The target is a PAS domain S-box protein from Phycicoccus sp., possibly a single domain of it, and the starting design is a helical minibinder of 92 residues.

Target sequence: MMPSEKPPFQDMLEAAAHAMVAVDRVGVIRFVNHPMELLFGYDRTELIGQPIELLVPVAVRQAHRELREGHATGVELRTMGSGLTLTGRQQDGTEFPVGISLSPVFDKDLSSVAVVRDLRASHD

Starting design: SLEKFLEAALKELKKLKKSGKASKKEILTVVQIFFALIAAANDDESLLAEFKTEEDFSKNFSYDNYEKYFKKKSDKEKKLAKEIFKIIKELL

Predicted complex (target, then binder):
Amino acid sequence: MMPSEKPPFQDMLEAAAHAMVAVDRVGVIRFVNHPMELLFGYDRTELIGQPIELLVPVAVRQAHRELREGHATGVELRTMGSGLTLTGRQQDGTEFPVGISLSPVFDKDLSSVAVVRDLRASHD
Amino acid sequence: SLEKFLEAALKELKKLKKSGKASKKEILTVVQIFFALIAAANDDESLLAEFKTEEDFSKNFSYDNYEKYFKKKSDKEKKLAKEIFKIIKELL
């Protein structure tokens, strides 16, 4: 089922070269762009509706959820802020280092947008 | 590519301006996403720290600070960035 109206920033997210994900107030994925699909090896229909913790290793999911929930209680963005380094988990189970830059958004359905960087590419 | 992203951002901002009905929060959401991606493209997260609240945007949004992120970009990308700055300033 497709949303009835797209947010004004969706075309920007789709055009971006960096992987982008948008989540709602309970941490459910609501939008991803094509680079995000490629980075994690999922089709967007497999990601939308899932908790963002799908994309991190099982061992760290509770810690990730707790940090995210602390942020959701009105703590400033800097507690989850830019420069955060995590381990990401692809659909095939491959784990890889990611950099996260998180920005709050003022939207009726979404709470934040994240830029996700593949830190393996730093060896370029 | 950065050029395609800048073109999409410019298009979205022009739509917001033309509609005349976008709320300040809707405008700030688009602006925050734009700056998050510019910061990521430059590996310089200091820009995000300056734009945490609505008041921070009006206080910290300067051409000099913004322009530095495009110093090494193509002429086309610089022109797009300049036009984007103009529209953001008109909307805020």

The binder's first helix lies against a target helix, with binder Phe5, Ala9 and Glu12 gathered around target Met12. Its second helix makes most of the contacts: Thr29, Val30, Ile33 and Phe34 meet a greasy patch that includes target Phe9, Met12 and Val105, while Leu37 and Ala40 sit farther along, by target Met20 and His18. From the third helix, binder Glu45 forms a salt bridge with target Arg117.

All structures and effects described here are computed predictions for the interface, not measurements. Each trial makes one edit to the incumbent, the best design so far, and is compared with it.

## Trial 1: position 40

What does Ala40Thr do in the binder's second helix?

Result: Binding is predicted to stay about the same, so the starting design remains the incumbent. Threonine keeps alanine's contacts with target His18 and Val115 and also reaches Arg117. Meanwhile binder Ile33 loses touch with target Val113, so the gain and loss may cancel.

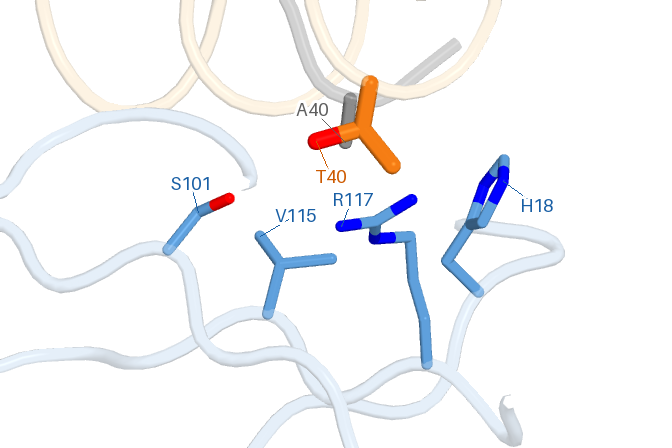
Ala40Thr with target His18, Ser101, Val115 and Arg117; in the close-ups the old side chain is gray, the new one orange and the target's residues blue. The close-ups each come from a single predicted structure, whose polar contacts are dashed; a bond that most other predictions lack is treated as absent in the text.

## Trial 2: position 37

How does Leu37Glu, which puts a charge in the second helix, fare?

Result: The edit is predicted to strengthen binding and is carried forward. Leucine rests against target Ala16 and Met20. Glutamate keeps both contacts, adds His18, and forms hydrogen bonds to His18 and the backbone of Ala17. Its carbon stem can still cover the greasy surface while its tip pairs with a target loop, which probably outweighs binder Ala40's lost contact with target Val115.

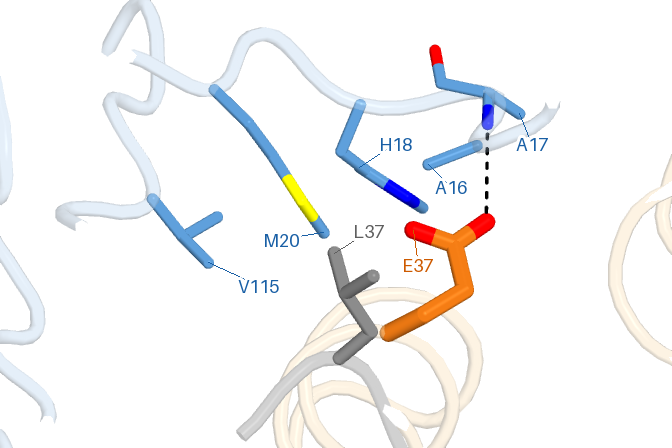
Leu37Glu with target Ala16, Ala17, His18, Met20 and Val115.

## Trial 3: position 4

Does Lys4Arg, in the first helix, make a difference?

Result: No appreciable change in binding is predicted. Both positively charged side chains only graze target Ala15, leaving arginine little to work with. A hydrogen bond appears between binder Gln32 and target Ser103, but the incumbent stands.

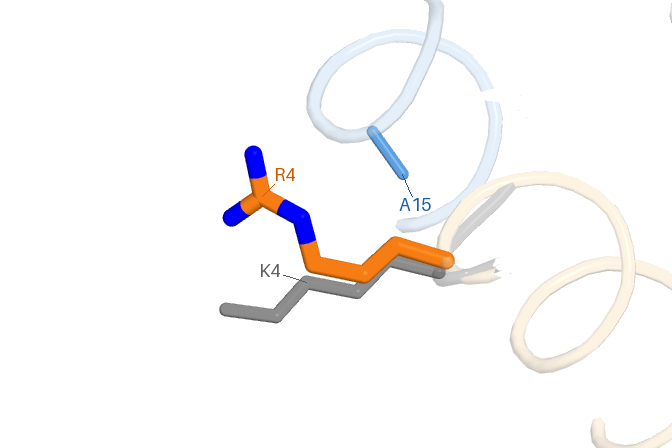
Lys4Arg with target Ala15.

## Trial 4: position 39

What follows from Ala39Val in the second helix?

Result: Predicted binding holds level. Alanine has no consistent contact with the target, and valine just brushes target Ser101. The position seems too peripheral for two extra carbons to matter.

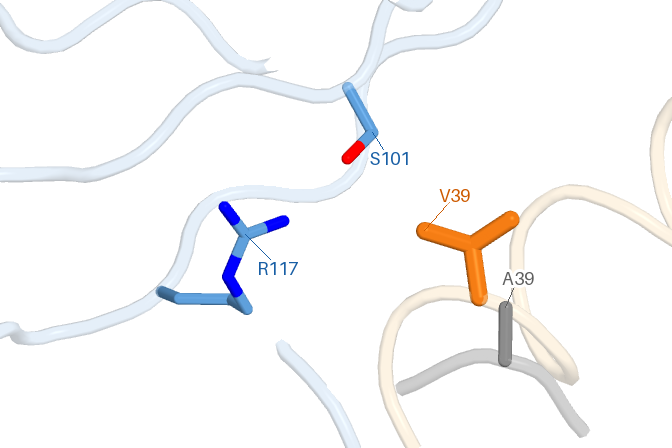
Ala39Val with target Ser101 and Arg117.

## Trial 5: position 41

What happens when Ala41Glu adds an acidic side chain to the same helix?

Result: The modelled effect on binding is negligible. Like alanine, glutamate only skims target His18, and it finds no hydrogen-bond partner on the target. Elsewhere, binder Glu45 stops resting against target Ser82.

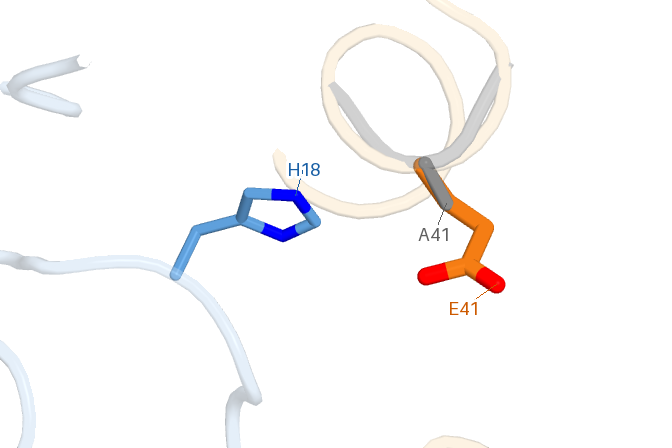
Ala41Glu with target His18.

## Trial 6: position 36

How does the aromatic ring of Ala36Tyr fare in the second helix?

Result: Binding is predicted to be essentially unchanged. Alanine hardly reaches target Ser103 and Val115. Tyrosine lies against both and against Leu102, with hydrogen bonds to the backbone of Leu102 and Ser103, and binder Gln32 also bonds to target Ser103. The contacts do not explain why all this brings no gain.

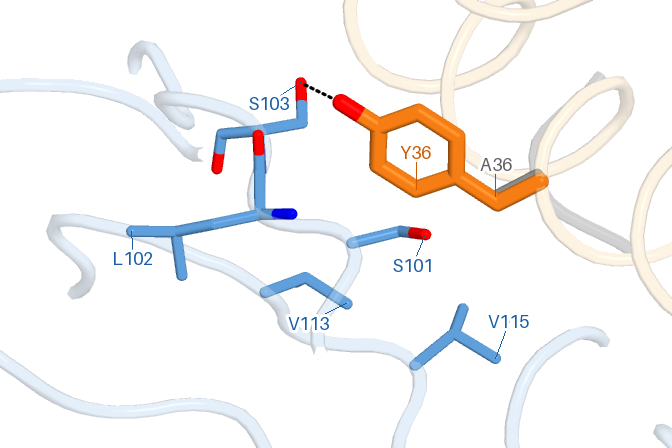
Ala36Tyr with target Ser101, Leu102, Ser103, Val113 and Val115.

## Trial 7: position 37

What does Glu37Gln do by trading the acid for a neutral amide?

Result: This edit is predicted to weaken binding, so Glu37 stays. Glutamine retains the contact with target Ala16 and the hydrogen bond to His18, but loses the bond to the Ala17 backbone and the close fit against His18 and Met20. Binder Ala40 regains target Val115, while binder Phe5 loses target Ala15. The two side chains are nearly the same size, which suggests that the carboxylate matters: both its oxygens accept hydrogen bonds, whereas the amide has only one.

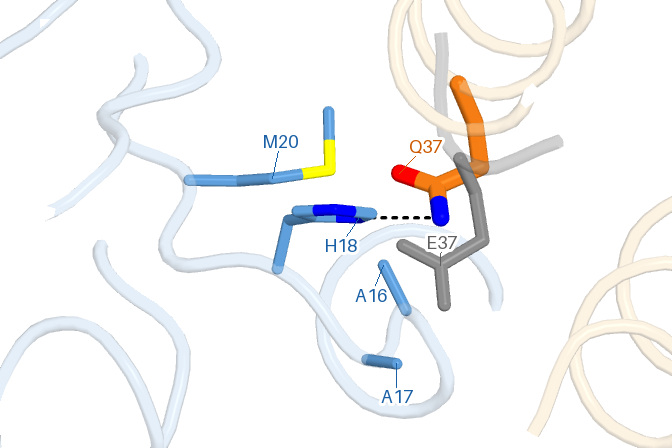
Glu37Gln with target Ala16, Ala17, His18 and Met20.

## Trial 8: position 45

What comes of Glu45Lys, a charge reversal in the third helix?

Result: The prediction is for much the same binding. In the incumbent, glutamate touches and hydrogen-bonds to target Ser82, and the starting salt bridge is no longer evident. Lysine makes only glancing contact with target Ser82 and Arg117. The lost bond apparently contributes little, perhaps because water can replace it.

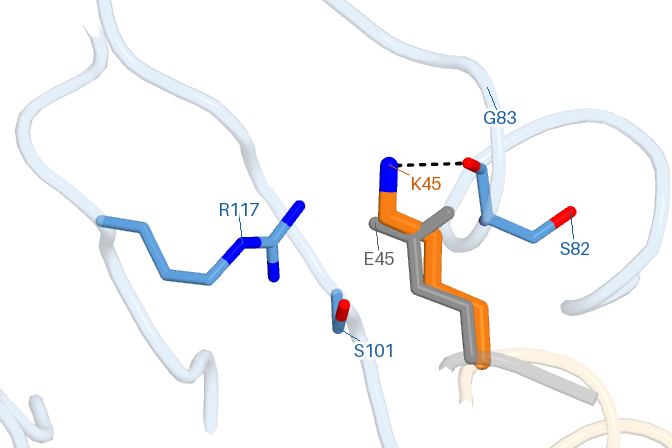
Glu45Lys with target Ser82, Gly83, Ser101 and Arg117.

## Trial 9: position 28

Does Leu28Phe, early in the second helix, shift the outcome?

Result: It is predicted to leave binding about where it was. Leucine already leans on target Phe106, and phenylalanine does likewise without gaining another partner. Either hydrophobic side chain seems adequate.

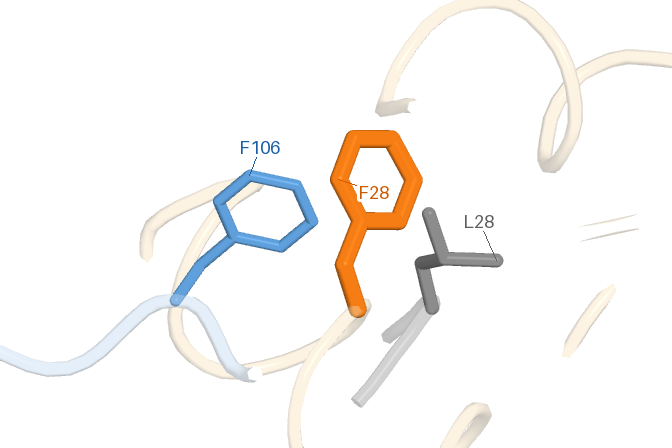
Leu28Phe with target Phe106.

## Trial 10: position 36

What is the effect of Ala36Glu in the second helix?

Result: Computed binding scarcely moves. Where alanine only grazes target Ser103 and Val115, glutamate sits against both and hydrogen-bonds to Ser101 and Ser103. Those bonds may merely repay the cost of stripping water from a charge beside a valine.

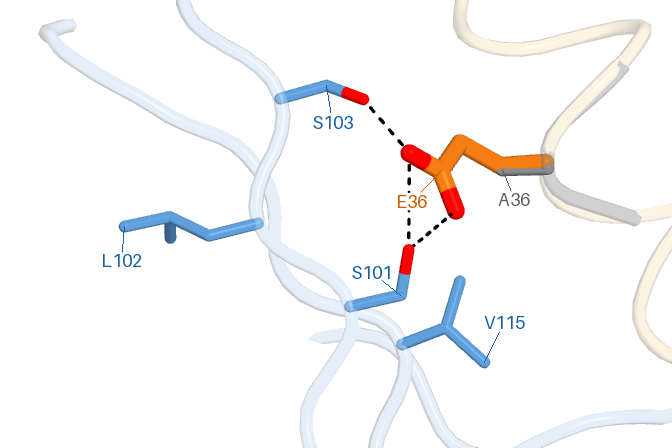
Ala36Glu with target Ser101, Leu102, Ser103 and Val115.

## Trial 11: position 12

How does Glu12Leu, which removes a charge from the first helix, turn out?

Result: Binding is predicted neither to strengthen nor to weaken appreciably. Glutamate touches target Pro8, and leucine touches both Pro8 and Phe9. Leucine suits these nonpolar neighbors, but the added contact may be too marginal to count.

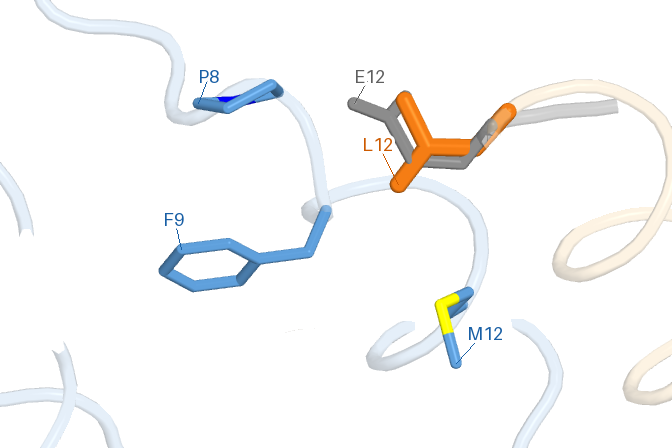
Glu12Leu with target Pro8, Phe9 and Met12.

## Trial 12: position 40

What does Ala40Glu bring to the second helix?

Result: The edit is predicted to weaken binding and is dropped. Alanine touches only target His18, while glutamate adds contact with Val115, a hydrogen bond to Ser101 and a salt bridge with Arg117. These look favorable and do not account for the outcome. Possibly it is costly to bury another negative charge near binder Glu37 and Glu45, a cost that the uncharged threonine would not pay.

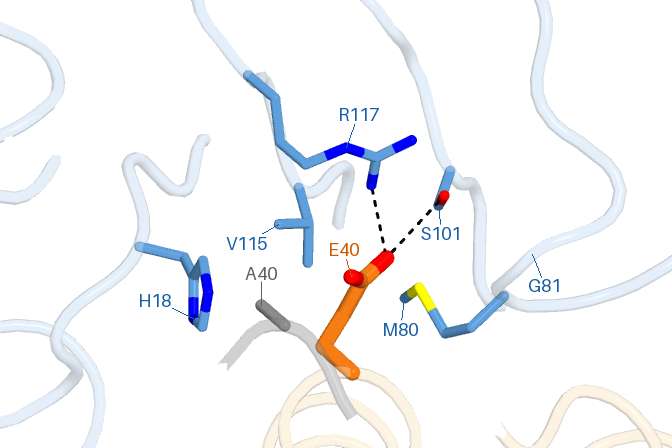
Ala40Glu with target His18, Met80, Gly81, Ser101, Val115 and Arg117.

## Trial 13: position 40

And what about Ala40Met, a long but uncharged side chain?

Result: Predicted binding matches the incumbent's fairly closely. Methionine extends alanine's contact with target His18 to Val115 and Arg117. Binder Gln32 gains contact with target Ser103, and binder Glu12 loses target Pro8. Since methionine is tolerated, glutamate's penalty more likely comes from charge than from length.

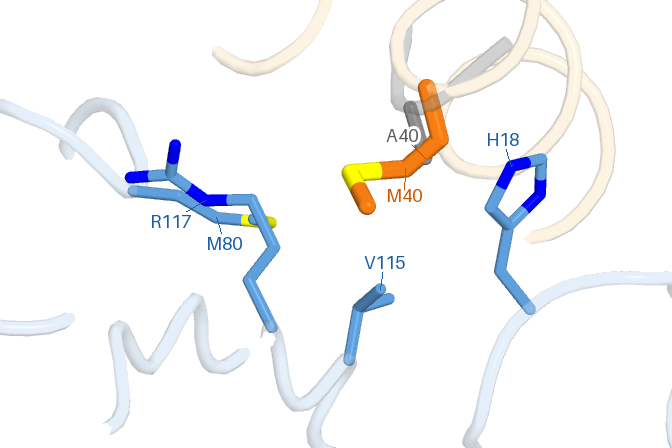
Ala40Met with target His18, Met80, Val115 and Arg117.

## Trial 14: position 41

What does the branched side chain of Ala41Ile do in the second helix?

Result: No real change in binding is expected. Isoleucine settles against target His18, which alanine only skims, but binder Glu37 loses its own packing against that histidine. One contact may simply replace the other.

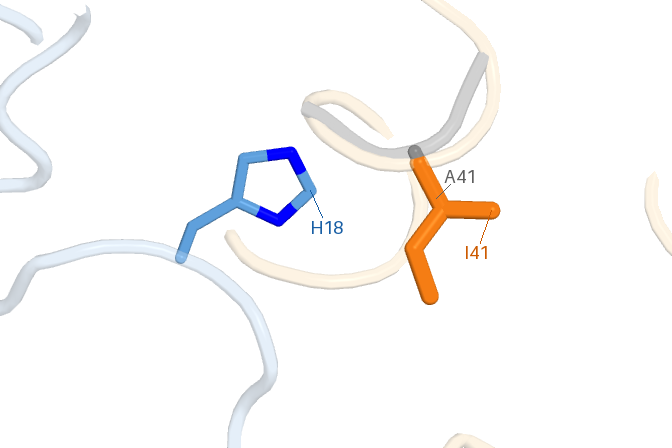
Ala41Ile with target His18.

## Trial 15: position 36

How does Ala36Leu fare in the second helix?

Result: Leucine is predicted to strengthen binding, and this design becomes the incumbent. In place of alanine's faint contacts with target Ser103 and Val115, it nestles among Met80, Ser101, Ser103, Val113 and Val115. Binder Leu48 also comes against target Met80, and binder Glu45 hydrogen-bonds to target Ser101. Neither tyrosine nor glutamate engages Met80 or Val113, so the likely advantage is a nonpolar shape that fills this hollow without burying a polar group.

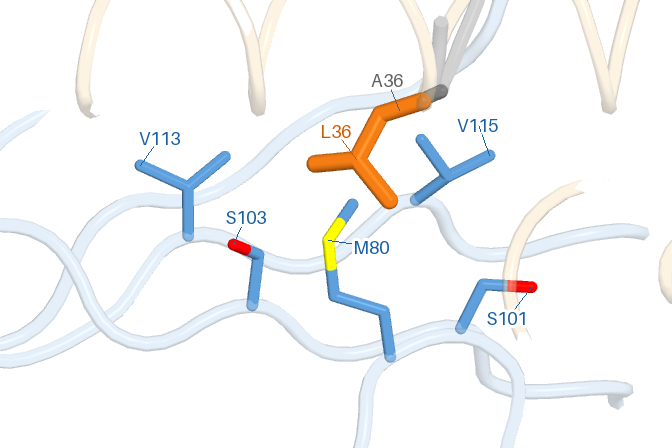
Ala36Leu with target Met80, Ser101, Ser103, Val113 and Val115.

## Trial 16: position 8

What results from Ala8Met in the first helix?

Result: The edit is predicted to make little difference to binding and is not kept. Methionine preserves alanine's contact with target Met12 and adds Asp11, while binder Lys4 comes against target Ala15. A charged aspartate probably offers little to a greasy side chain.

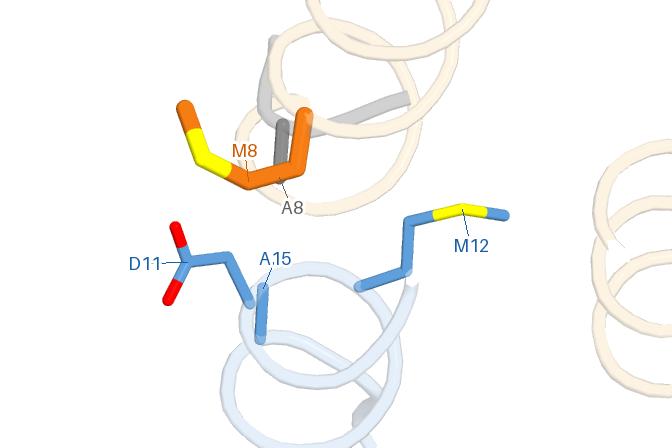
Ala8Met with target Asp11, Met12 and Ala15.

## What this target wants

The best design overall carries Leu37Glu and Ala36Leu. It is predicted to bind far more strongly than the starting design, and its interface is modelled with confidence.

Final design: SLEKFLEAALKELKKLKKSGKASKKEILTVVQIFFLEIAAANDDESLLAEFKTEEDFSKNFSYDNYEKYFKKKSDKEKKLAKEIFKIIKELL

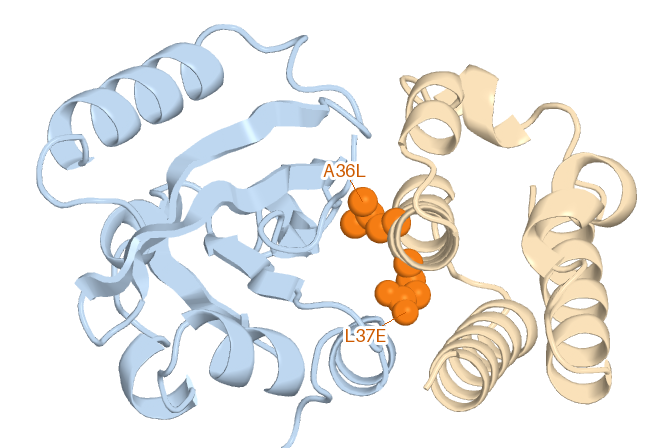
The whole final complex, with the target pale blue, the binder pale orange and the side chains that differ from the start as orange spheres.

The predictions favor different chemistry at two neighboring binder positions. Position 36 wants a medium-sized nonpolar side chain, leucine among those tried, between target Met80, Val113 and Val115. Position 37 wants glutamate, which lies along target Ala16 and Met20 and hydrogen-bonds to His18 and the Ala17 backbone.

The rest of the modelled interface rests largely on positions these trials leave untested. Binder Phe5, Ala9, Val30 and Ile33 supply nonpolar cover for target Met12, and Leu48 and Phe57 do so for target Met80. Binder Thr29 and Gln32 hydrogen-bond to the target backbone at Phe106 and Pro104, respectively.

The predictions argue against glutamine at binder position 37 and glutamate at 40, where uncharged alanine, threonine and methionine all serve. They are indifferent to the edits tried at 4, 8, 12, 28, 39, 41 and 45. Avoid adding bulk or polar bonds for their own sake: on this target, the predicted gains come where a side chain's shape and chemistry both match its site.